# Fitting a nanobody to an Arm DNA-binding domain

A threonine on one β-strand of the Arm DNA-binding domain-containing protein from Acetobacter sits where all three binding loops (CDRs) of a nanobody converge. Its small side chain offers both a hydroxyl group for hydrogen bonding and a methyl group for nonpolar contact. Here we mutate the 115-residue nanobody and examine how it fits around this threonine and the surrounding surface. All structures and effects come from computational prediction, so real binding may differ.

Target sequence: MLTDTGVKTAKARDKAYRLADSEGLFIHVMPTGKKFWRMRYRSSGKEQTLTFGPSPSVSLREAQWYAR

Starting nanobody: QVQLQESGGGLVQPGGSLRLSCAASGSVESIEAMGWYRQPPGKQREWVATINKLGITLYADSVKGRFAISRDNAKNTVYLQMNDLKPEDTAVYYCNAYLEYDESWGQGTQVTVSS

Here is the predicted structure of the unmutated complex.
């Protein structure tokens, strides 16, 4: 489960990485330091990724709301 | 590679409306979502709206109820309908496409709301 502070303070790394929340929601942290709210979901038997928008403009609470 | 071309900007009176368009070409199947950002004079680029593969739309608080993002999948084009425009909406508007590890940007289109 993520917190607002945990998302805000997440630092860029050499490679993109993900920090998981719940319901398949995660924050995707790019090497540039940009952060995108995304969610894993299944469609046609395949796992796919859905994008909601950037952190912090899209809040943790909003992202969790859309991921339900 | 995804290329984005914006259009529809211009000069408009307060209270007026404009519709921006953004046509995507190239590897369009790799696009996870499209959206709009804007850069007001002398300020940092700020997020405006996103529309994703499932058609879910999200908006910045400053534009909720006035702007509407939509998509025409047959044309690989997203639109931003901007209503009840205010001088504060004056900015260069940029279309973006979210890719798996990166994003692609258009060149921007100027919107000026002048009283």

Residues are numbered sequentially along each chain, without an antibody numbering scheme. The threonine is target T51. Mutations are always in the binder, and each variant is built on and compared with the reference, the best design so far.

## The strand around target T51

A33D is predicted to weaken affinity for the target greatly. Binder A33, in CDR1, rests against target T51, whereas the aspartate variant has no reliable placement on the target. A larger, charged side chain probably fits poorly in the space occupied by a methyl group. The starting design remains the reference.

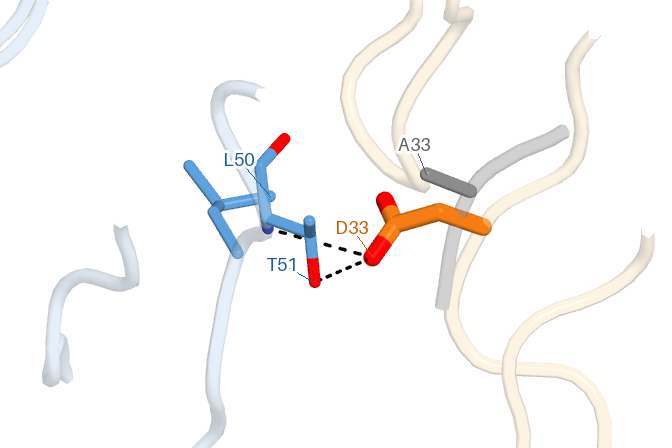
A33D beside target L50 and T51, with the old side chain in gray, the new one in orange and target residues in blue. These views use one predicted model apiece and draw its polar contacts as dashes; only those that persist from model to model count as bonds in the text.

The K53S+L99W+Y101F substitutions sharply reduce predicted affinity. In the reference, binder K53 in CDR2 only grazes target L50. In CDR3, L99 hydrogen-bonds through its backbone to target R38, and Y101 lies against target A16 and H28. The variant yields no dependable complex and is dropped. The bulky tryptophan or the missing tyrosine hydroxyl could be responsible, but simultaneous changes cannot be separated.

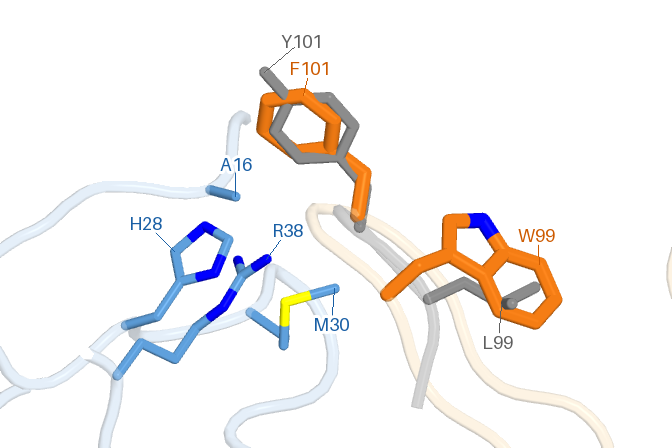
Y101F and L99W with target A16, H28, M30 and R38.

With N52L, the binder's modelled hold on the target loosens drastically. Binder N52, in CDR2, touches target L50 and hydrogen-bonds to the backbone of target T51. Leucine is similar in size but cannot make that bond, which may be why the model no longer settles on a binding position. Asparagine stays.

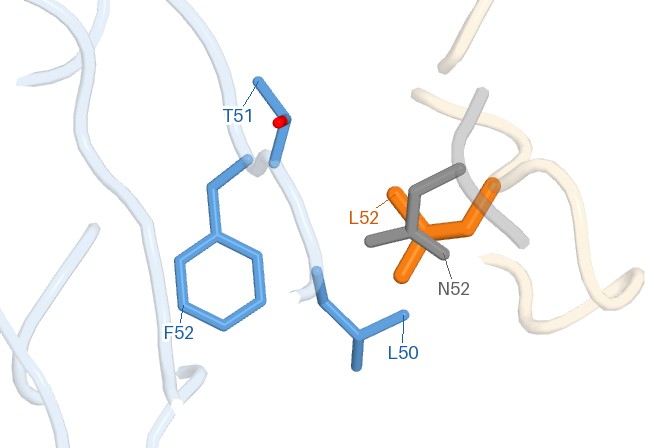
N52L with target L50, T51 and F52.

Introducing L54M is expected to leave binding about the same. Both leucine and methionine at this CDR2 position lean against target L50, suggesting that either nonpolar shape can serve. With no clear gain, the reference keeps leucine.

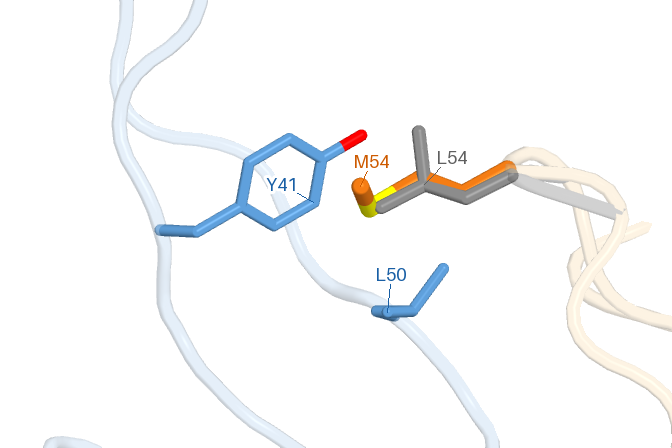
L54M with target Y41 and L50.

## CDR3 and the surface around target R38

The model estimates that I56V+L99I+Y101F greatly diminishes binding. Binder I56, in CDR2, normally meets target Y66, while L99 and Y101 hold CDR3 against target R38, A16 and H28. Each replacement looks conservative, yet together they leave the binder without a well-defined position, and none is kept. Y101F recurs here, but its accompanying mutations prevent us from blaming it.

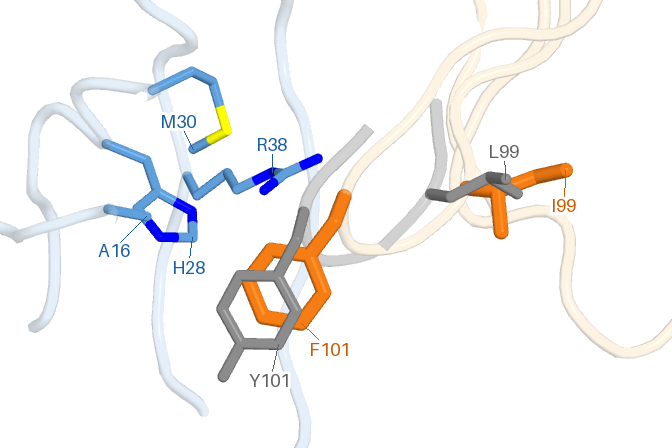
Y101F and L99I with target A16, H28, M30 and R38.

Predicted binding after E100S is reduced. Binder residue 100, in CDR3, keeps its backbone hydrogen bond to target R38, so that contact does not explain the loss. Glutamate's negative charge may suit the neighborhood of target R18 and R38 better than a short, neutral serine does. E100 is retained.

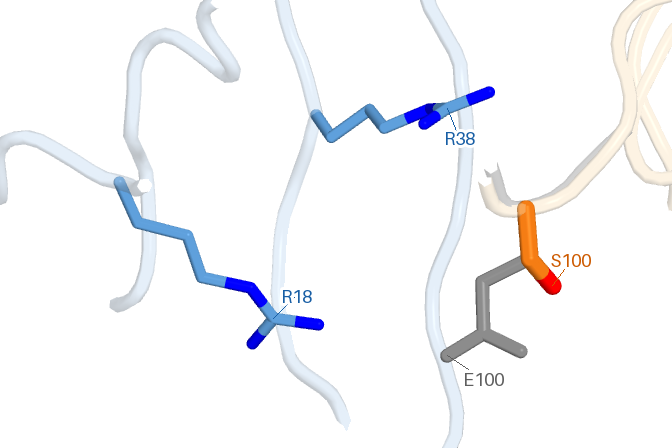
E100S with target R18 and R38.

I56M+E100P+E103L is predicted to weaken affinity severely. The mutations alter binder I56 at target Y66, E100 at target R38, and E103, a CDR3 residue that lies along target K34 and forms a salt bridge with it. No trustworthy complex emerges. Proline restricts the backbone and lacks an amide hydrogen, and leucine cannot pair with a positive charge, so there are several possible causes. The reference stands.

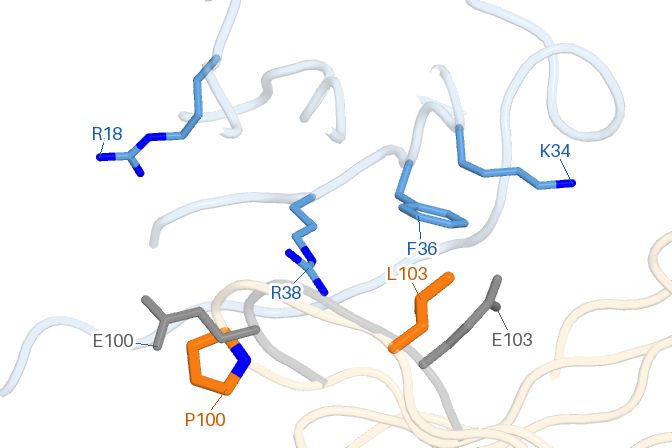
E100P and E103L with target R18, K34, F36 and R38.

## CDR2 against target F52 and Y66

The I56L substitution reduces predicted affinity. Binder I56 sits against Y66 on the target's helix, but with leucine the binding position becomes uncertain. These side chains have the same atoms and branch at different points, so shape seems to matter here as well as hydrophobicity. Isoleucine stays.

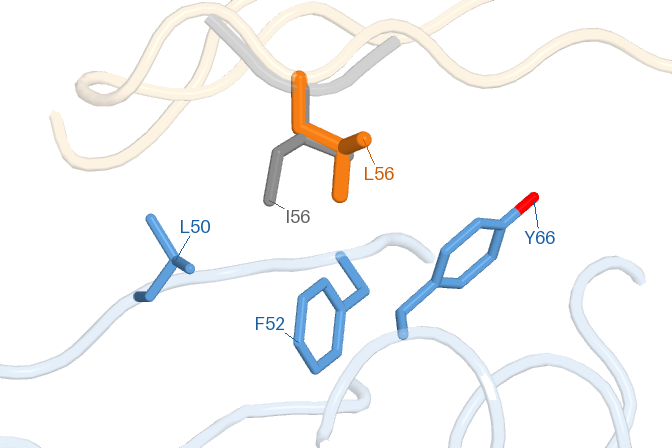
I56L with target L50, F52 and Y66.

With N52Q, the computed hold on the target loosens greatly. Glutamine preserves the amide with which binder N52 bonds to the backbone of target T51, but carries it one carbon farther out. The model finds no convincing arrangement, and the variant is discarded. Together with N52L, this suggests that the position needs both a polar group and the right reach.

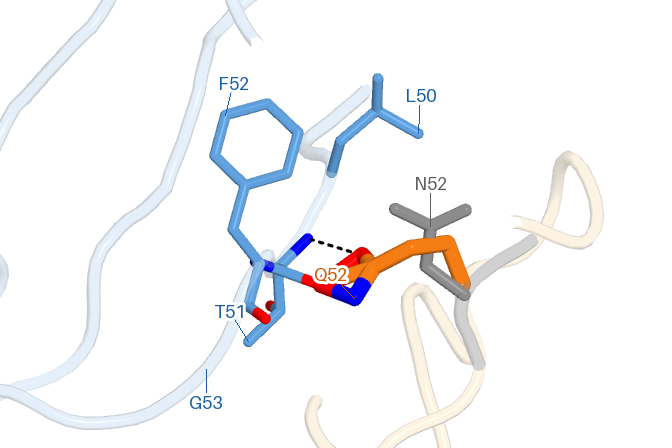
N52Q with target L50, T51, F52 and G53.

Introducing L58V is expected to raise binding. Binder L58, in CDR2, contacts target F52, V58 and Y66. The shorter valine keeps the aromatic partners and gives up target V58, while binder E32 gains a contact with target T49. A smaller side chain may let the nanobody seat more comfortably along the strand. This variant becomes the reference.

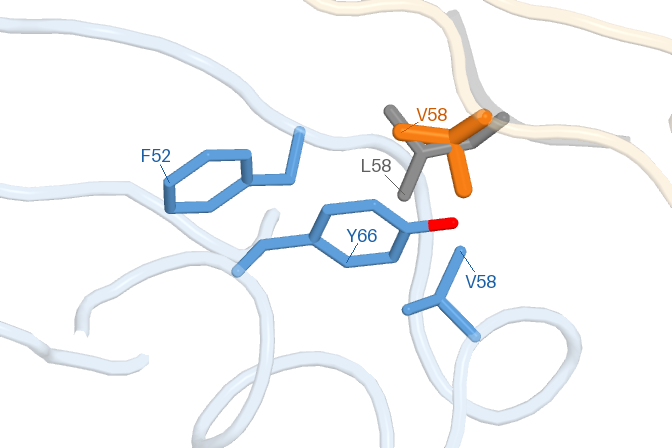
Binder mutation L58V with target F52, V58 and Y66.

## The loops facing target R38, T49 and K34

The model estimates that E32D+L54H+L99A diminishes binding substantially. In this reference, binder E32 in CDR1 forms a salt bridge with target R38, touches T49 and hydrogen-bonds to T51. The shorter aspartate keeps only the bond to T51. Binder H54 preserves leucine's contacts with target Y41 and L50 and adds a hydrogen bond to Y41, while A99 retains the backbone bond to target R38. Binder K53 also gains a hydrogen bond to target Q48 and contact with L50.

New hydrogen bonds therefore do not guarantee a better design. Lost reach at position 32 may contribute, though it is not tested alone here. The variant is set aside.

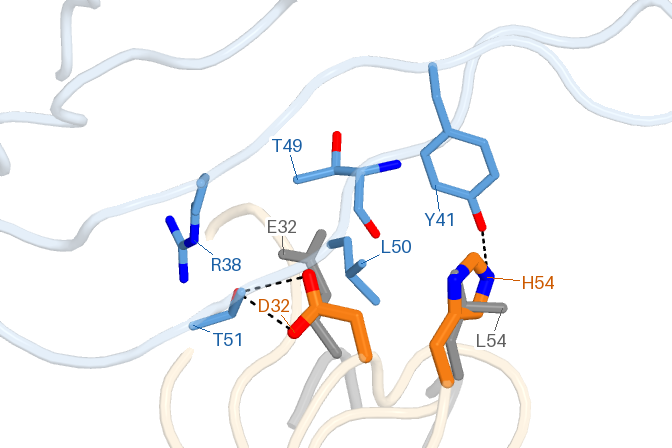
E32D and L54H with target R38, Y41, T49, L50 and T51.

Predicted binding after Y101F+D102E+E103S is sharply reduced. These neighbors in CDR3 span target A16 and H28 through binder Y101, brush target M30 and F36 through D102, and pair with target K34 through E103. The variant cannot be placed with confidence and is not kept. Losing the salt bridge or the tyrosine hydroxyl could each play a part.

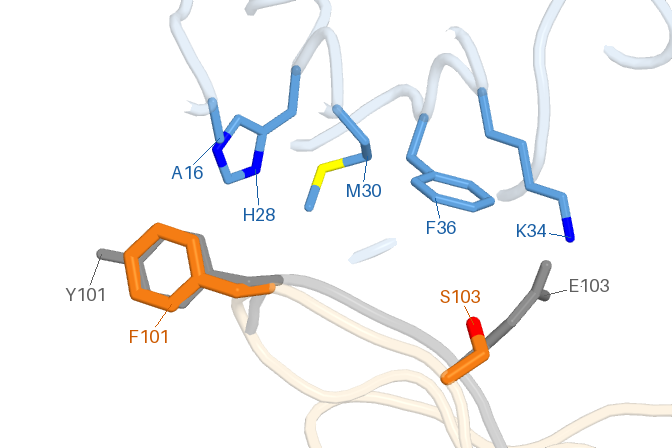
Y101F and E103S with target A16, H28, M30, K34 and F36.

E32W+K53R+D102E is predicted to improve affinity. Binder W32 gives up glutamate's salt bridge to target R38 and hydrogen bond to T51, and instead lies against R38 and T49. A broad aromatic ring is chemically well suited to an arginine neighbor. Binder R53 keeps lysine's bond to the backbone of target T49 and adds one to Q48. Binder E102 has no persistent target contact, while E103 gains contact with target F36. All three mutations enter the reference, with their individual shares unresolved.

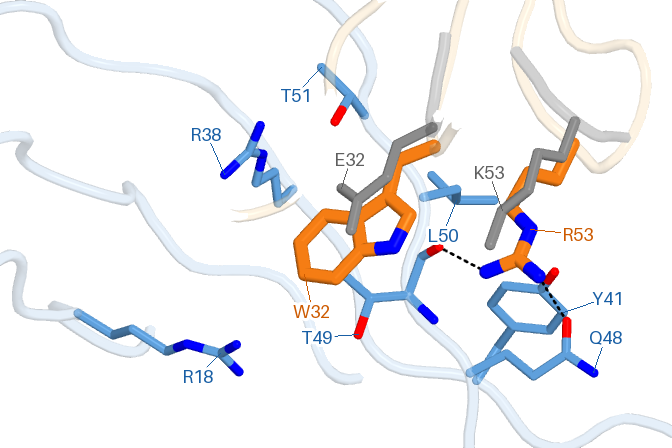
E32W and K53R with target R18, R38, Y41, Q48, T49, L50 and T51.

The N52L substitution, applied to this new reference, again reduces predicted affinity drastically. Binder N52 still touches target L50 and bonds to the backbone of T51, and leucine again leaves the complex unresolved. The gains elsewhere apparently cannot replace this polar anchor, so N52 remains.

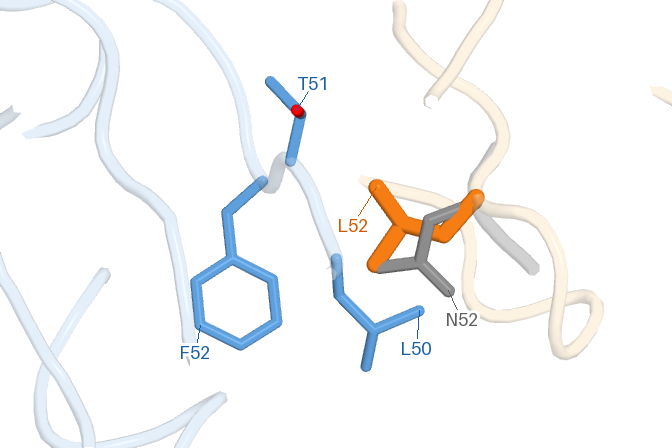
N52L with target L50, T51 and F52.

With W32D, the modelled hold on the target loosens. Binder W32 covers target R38 and T49, whereas aspartate only skims these residues and T51. A negative charge near arginine sounds attractive, but this short side chain seems unable to replace the ring's broad contact. Tryptophan is kept.

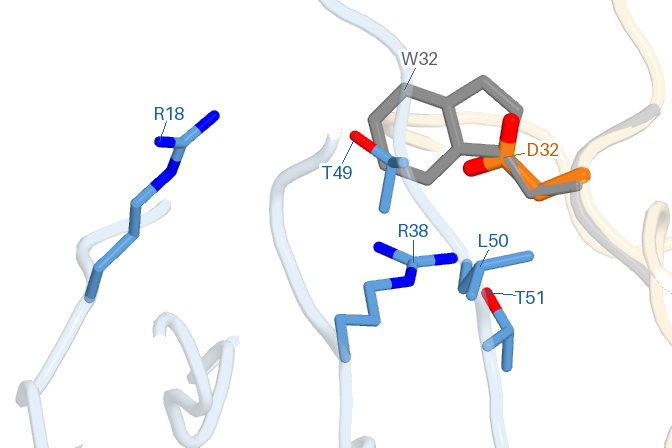
W32D with target R18, R38, T49, L50 and T51.

## Side chains flanking target L50 and T51

Introducing Y98A is expected to lower binding greatly. Binder Y98, in CDR3, spans target F36 and T51, while alanine touches only F36. Binder T50 and I56 also lose contact with target F52, and a new hydrogen bond from binder Y37 to target K34 does not compensate. These wider changes suggest that the ring helps set the orientation of the whole nanobody. Y98 stays.

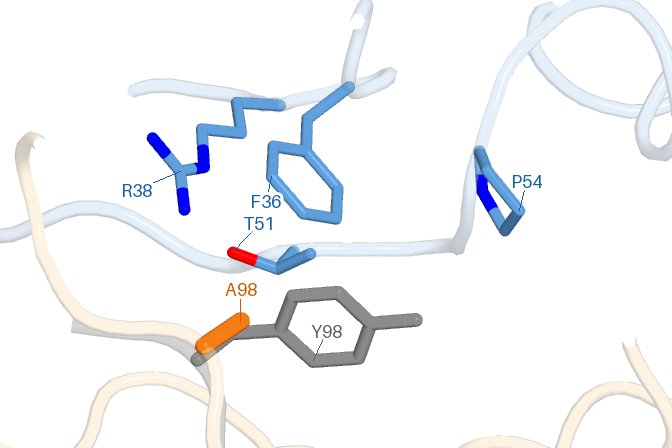
Y98A with target F36, R38, T51 and P54.

The model estimates that A33G boosts binding. Glycine gives up the contact between binder A33 and target T51 and makes no lasting one of its own, so the gain has no direct contact to explain it. Extra room or backbone flexibility may let CDR1 approach the strand, which would also fit the poor result with aspartate. Consistent with this, neighboring W32 now touches target L50 and forms a backbone-to-backbone hydrogen bond with T51. A33G joins the reference.

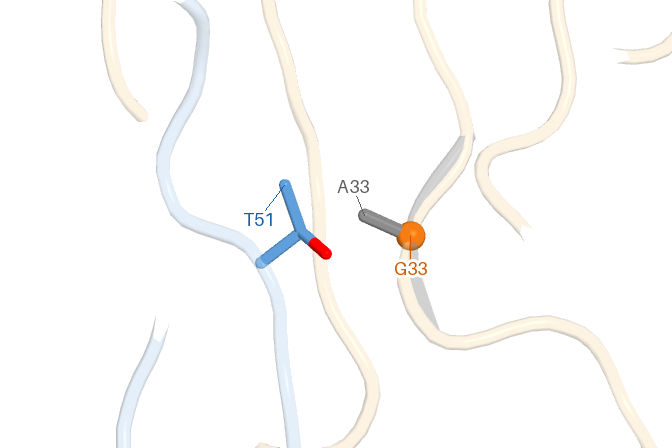
A33G with target T51.

Predicted binding after W32N is reduced. Asparagine preserves the contact with target L50 and the backbone bond to T51, and adds another hydrogen bond to T51, but loses target R38 and T49. As with aspartate, a small polar group appears to be worth less than the large ring. The reference keeps W32.

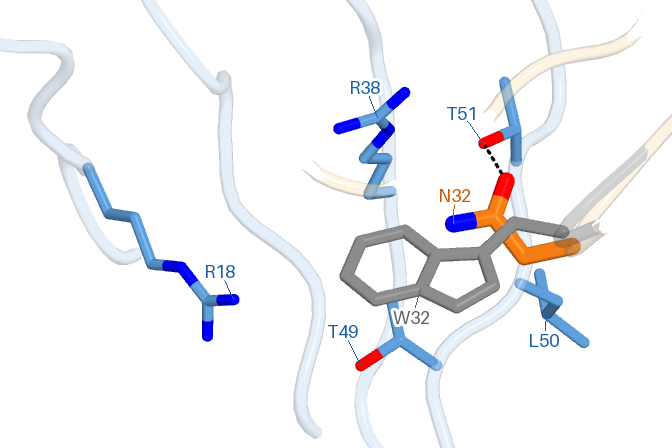
W32N with target R18, R38, T49, L50 and T51.

R53G is predicted to leave affinity essentially as it is. Binder R53 bonds to the backbone of target T49 and rests against L50, while glycine is only marginally in contact with target Y41 and L50. Binder W32 also loses target L50, and Y101 loses target M30. These losses do not explain the neutral result, which suggests that the arginine is dispensable in this setting. Without an improvement, R53 remains.

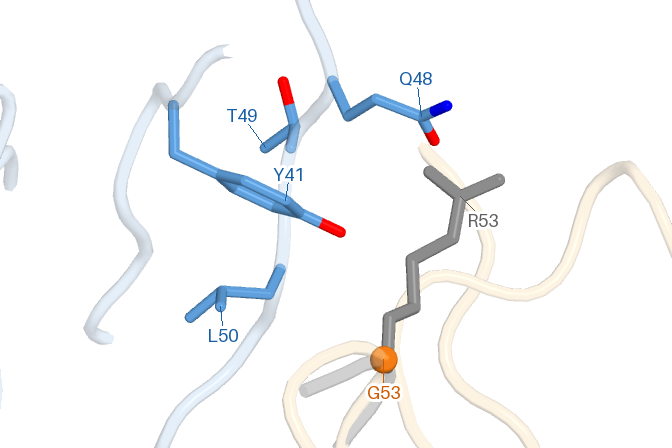
R53G with target Y41, Q48, T49 and L50.

## The assembled interface

The best design carries E32W+A33G+K53R+L58V+D102E. It is predicted to bind far better than the starting nanobody, and its interface is modelled with confidence.

Final nanobody: QVQLQESGGGLVQPGGSLRLSCAASGSVESIWGMGWYRQPPGKQREWVATINRLGITVYADSVKGRFAISRDNAKNTVYLQMNDLKPEDTAVYYCNAYLEYEESWGQGTQVTVSS

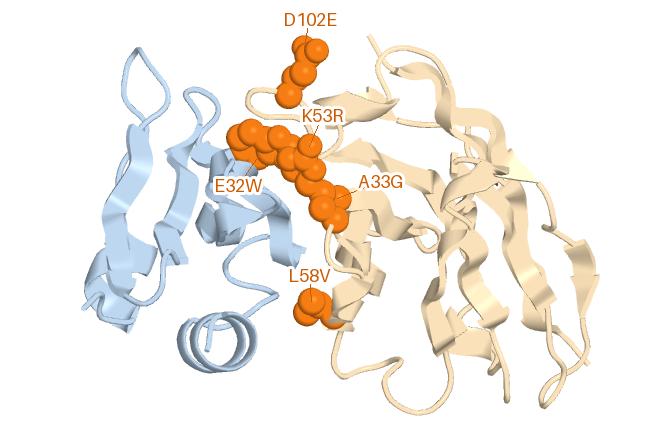
The final complex, with the target in pale blue, the binder in pale orange and side chains that differ from the start as orange spheres.

Along the target strand containing T51, the predictions favor a close approach flanked by aromatic rings. Binder N52 supplies a short amide that bonds to the target backbone, with glycine preferred at 33. Binder W32 covers target R38, T49 and L50, and Y98 bridges target F36 and T51.

At target F52 and Y66, they favor compact, branched hydrophobic side chains: isoleucine at binder 56 and valine at 58. Binder T50 also meets target F52 and bonds to its backbone. Binder 54 accepts leucine or methionine, and 53 tolerates glycine in place of arginine.

In CDR3, the favored design keeps backbone bonds from L99 and E100 to target R38, with salt bridges from E100 to target R18 and from E103 to target K34. Binder Y101 lies against target A16, H28 and M30, though neither it nor E103 is tested alone. The framework contacts are untested: binder W47 meets target P54, S57 and V58, and binder K64 pairs with target E62 close to the like-charged binder D61.

The predictions argue against aspartate at binder 33, leucine or glutamine at 52, leucine at 56, serine at 100, and trading the rings at 32 and 98 for small side chains. They favor keeping those rings and the N52 anchor while trimming bulk at 33 and 58.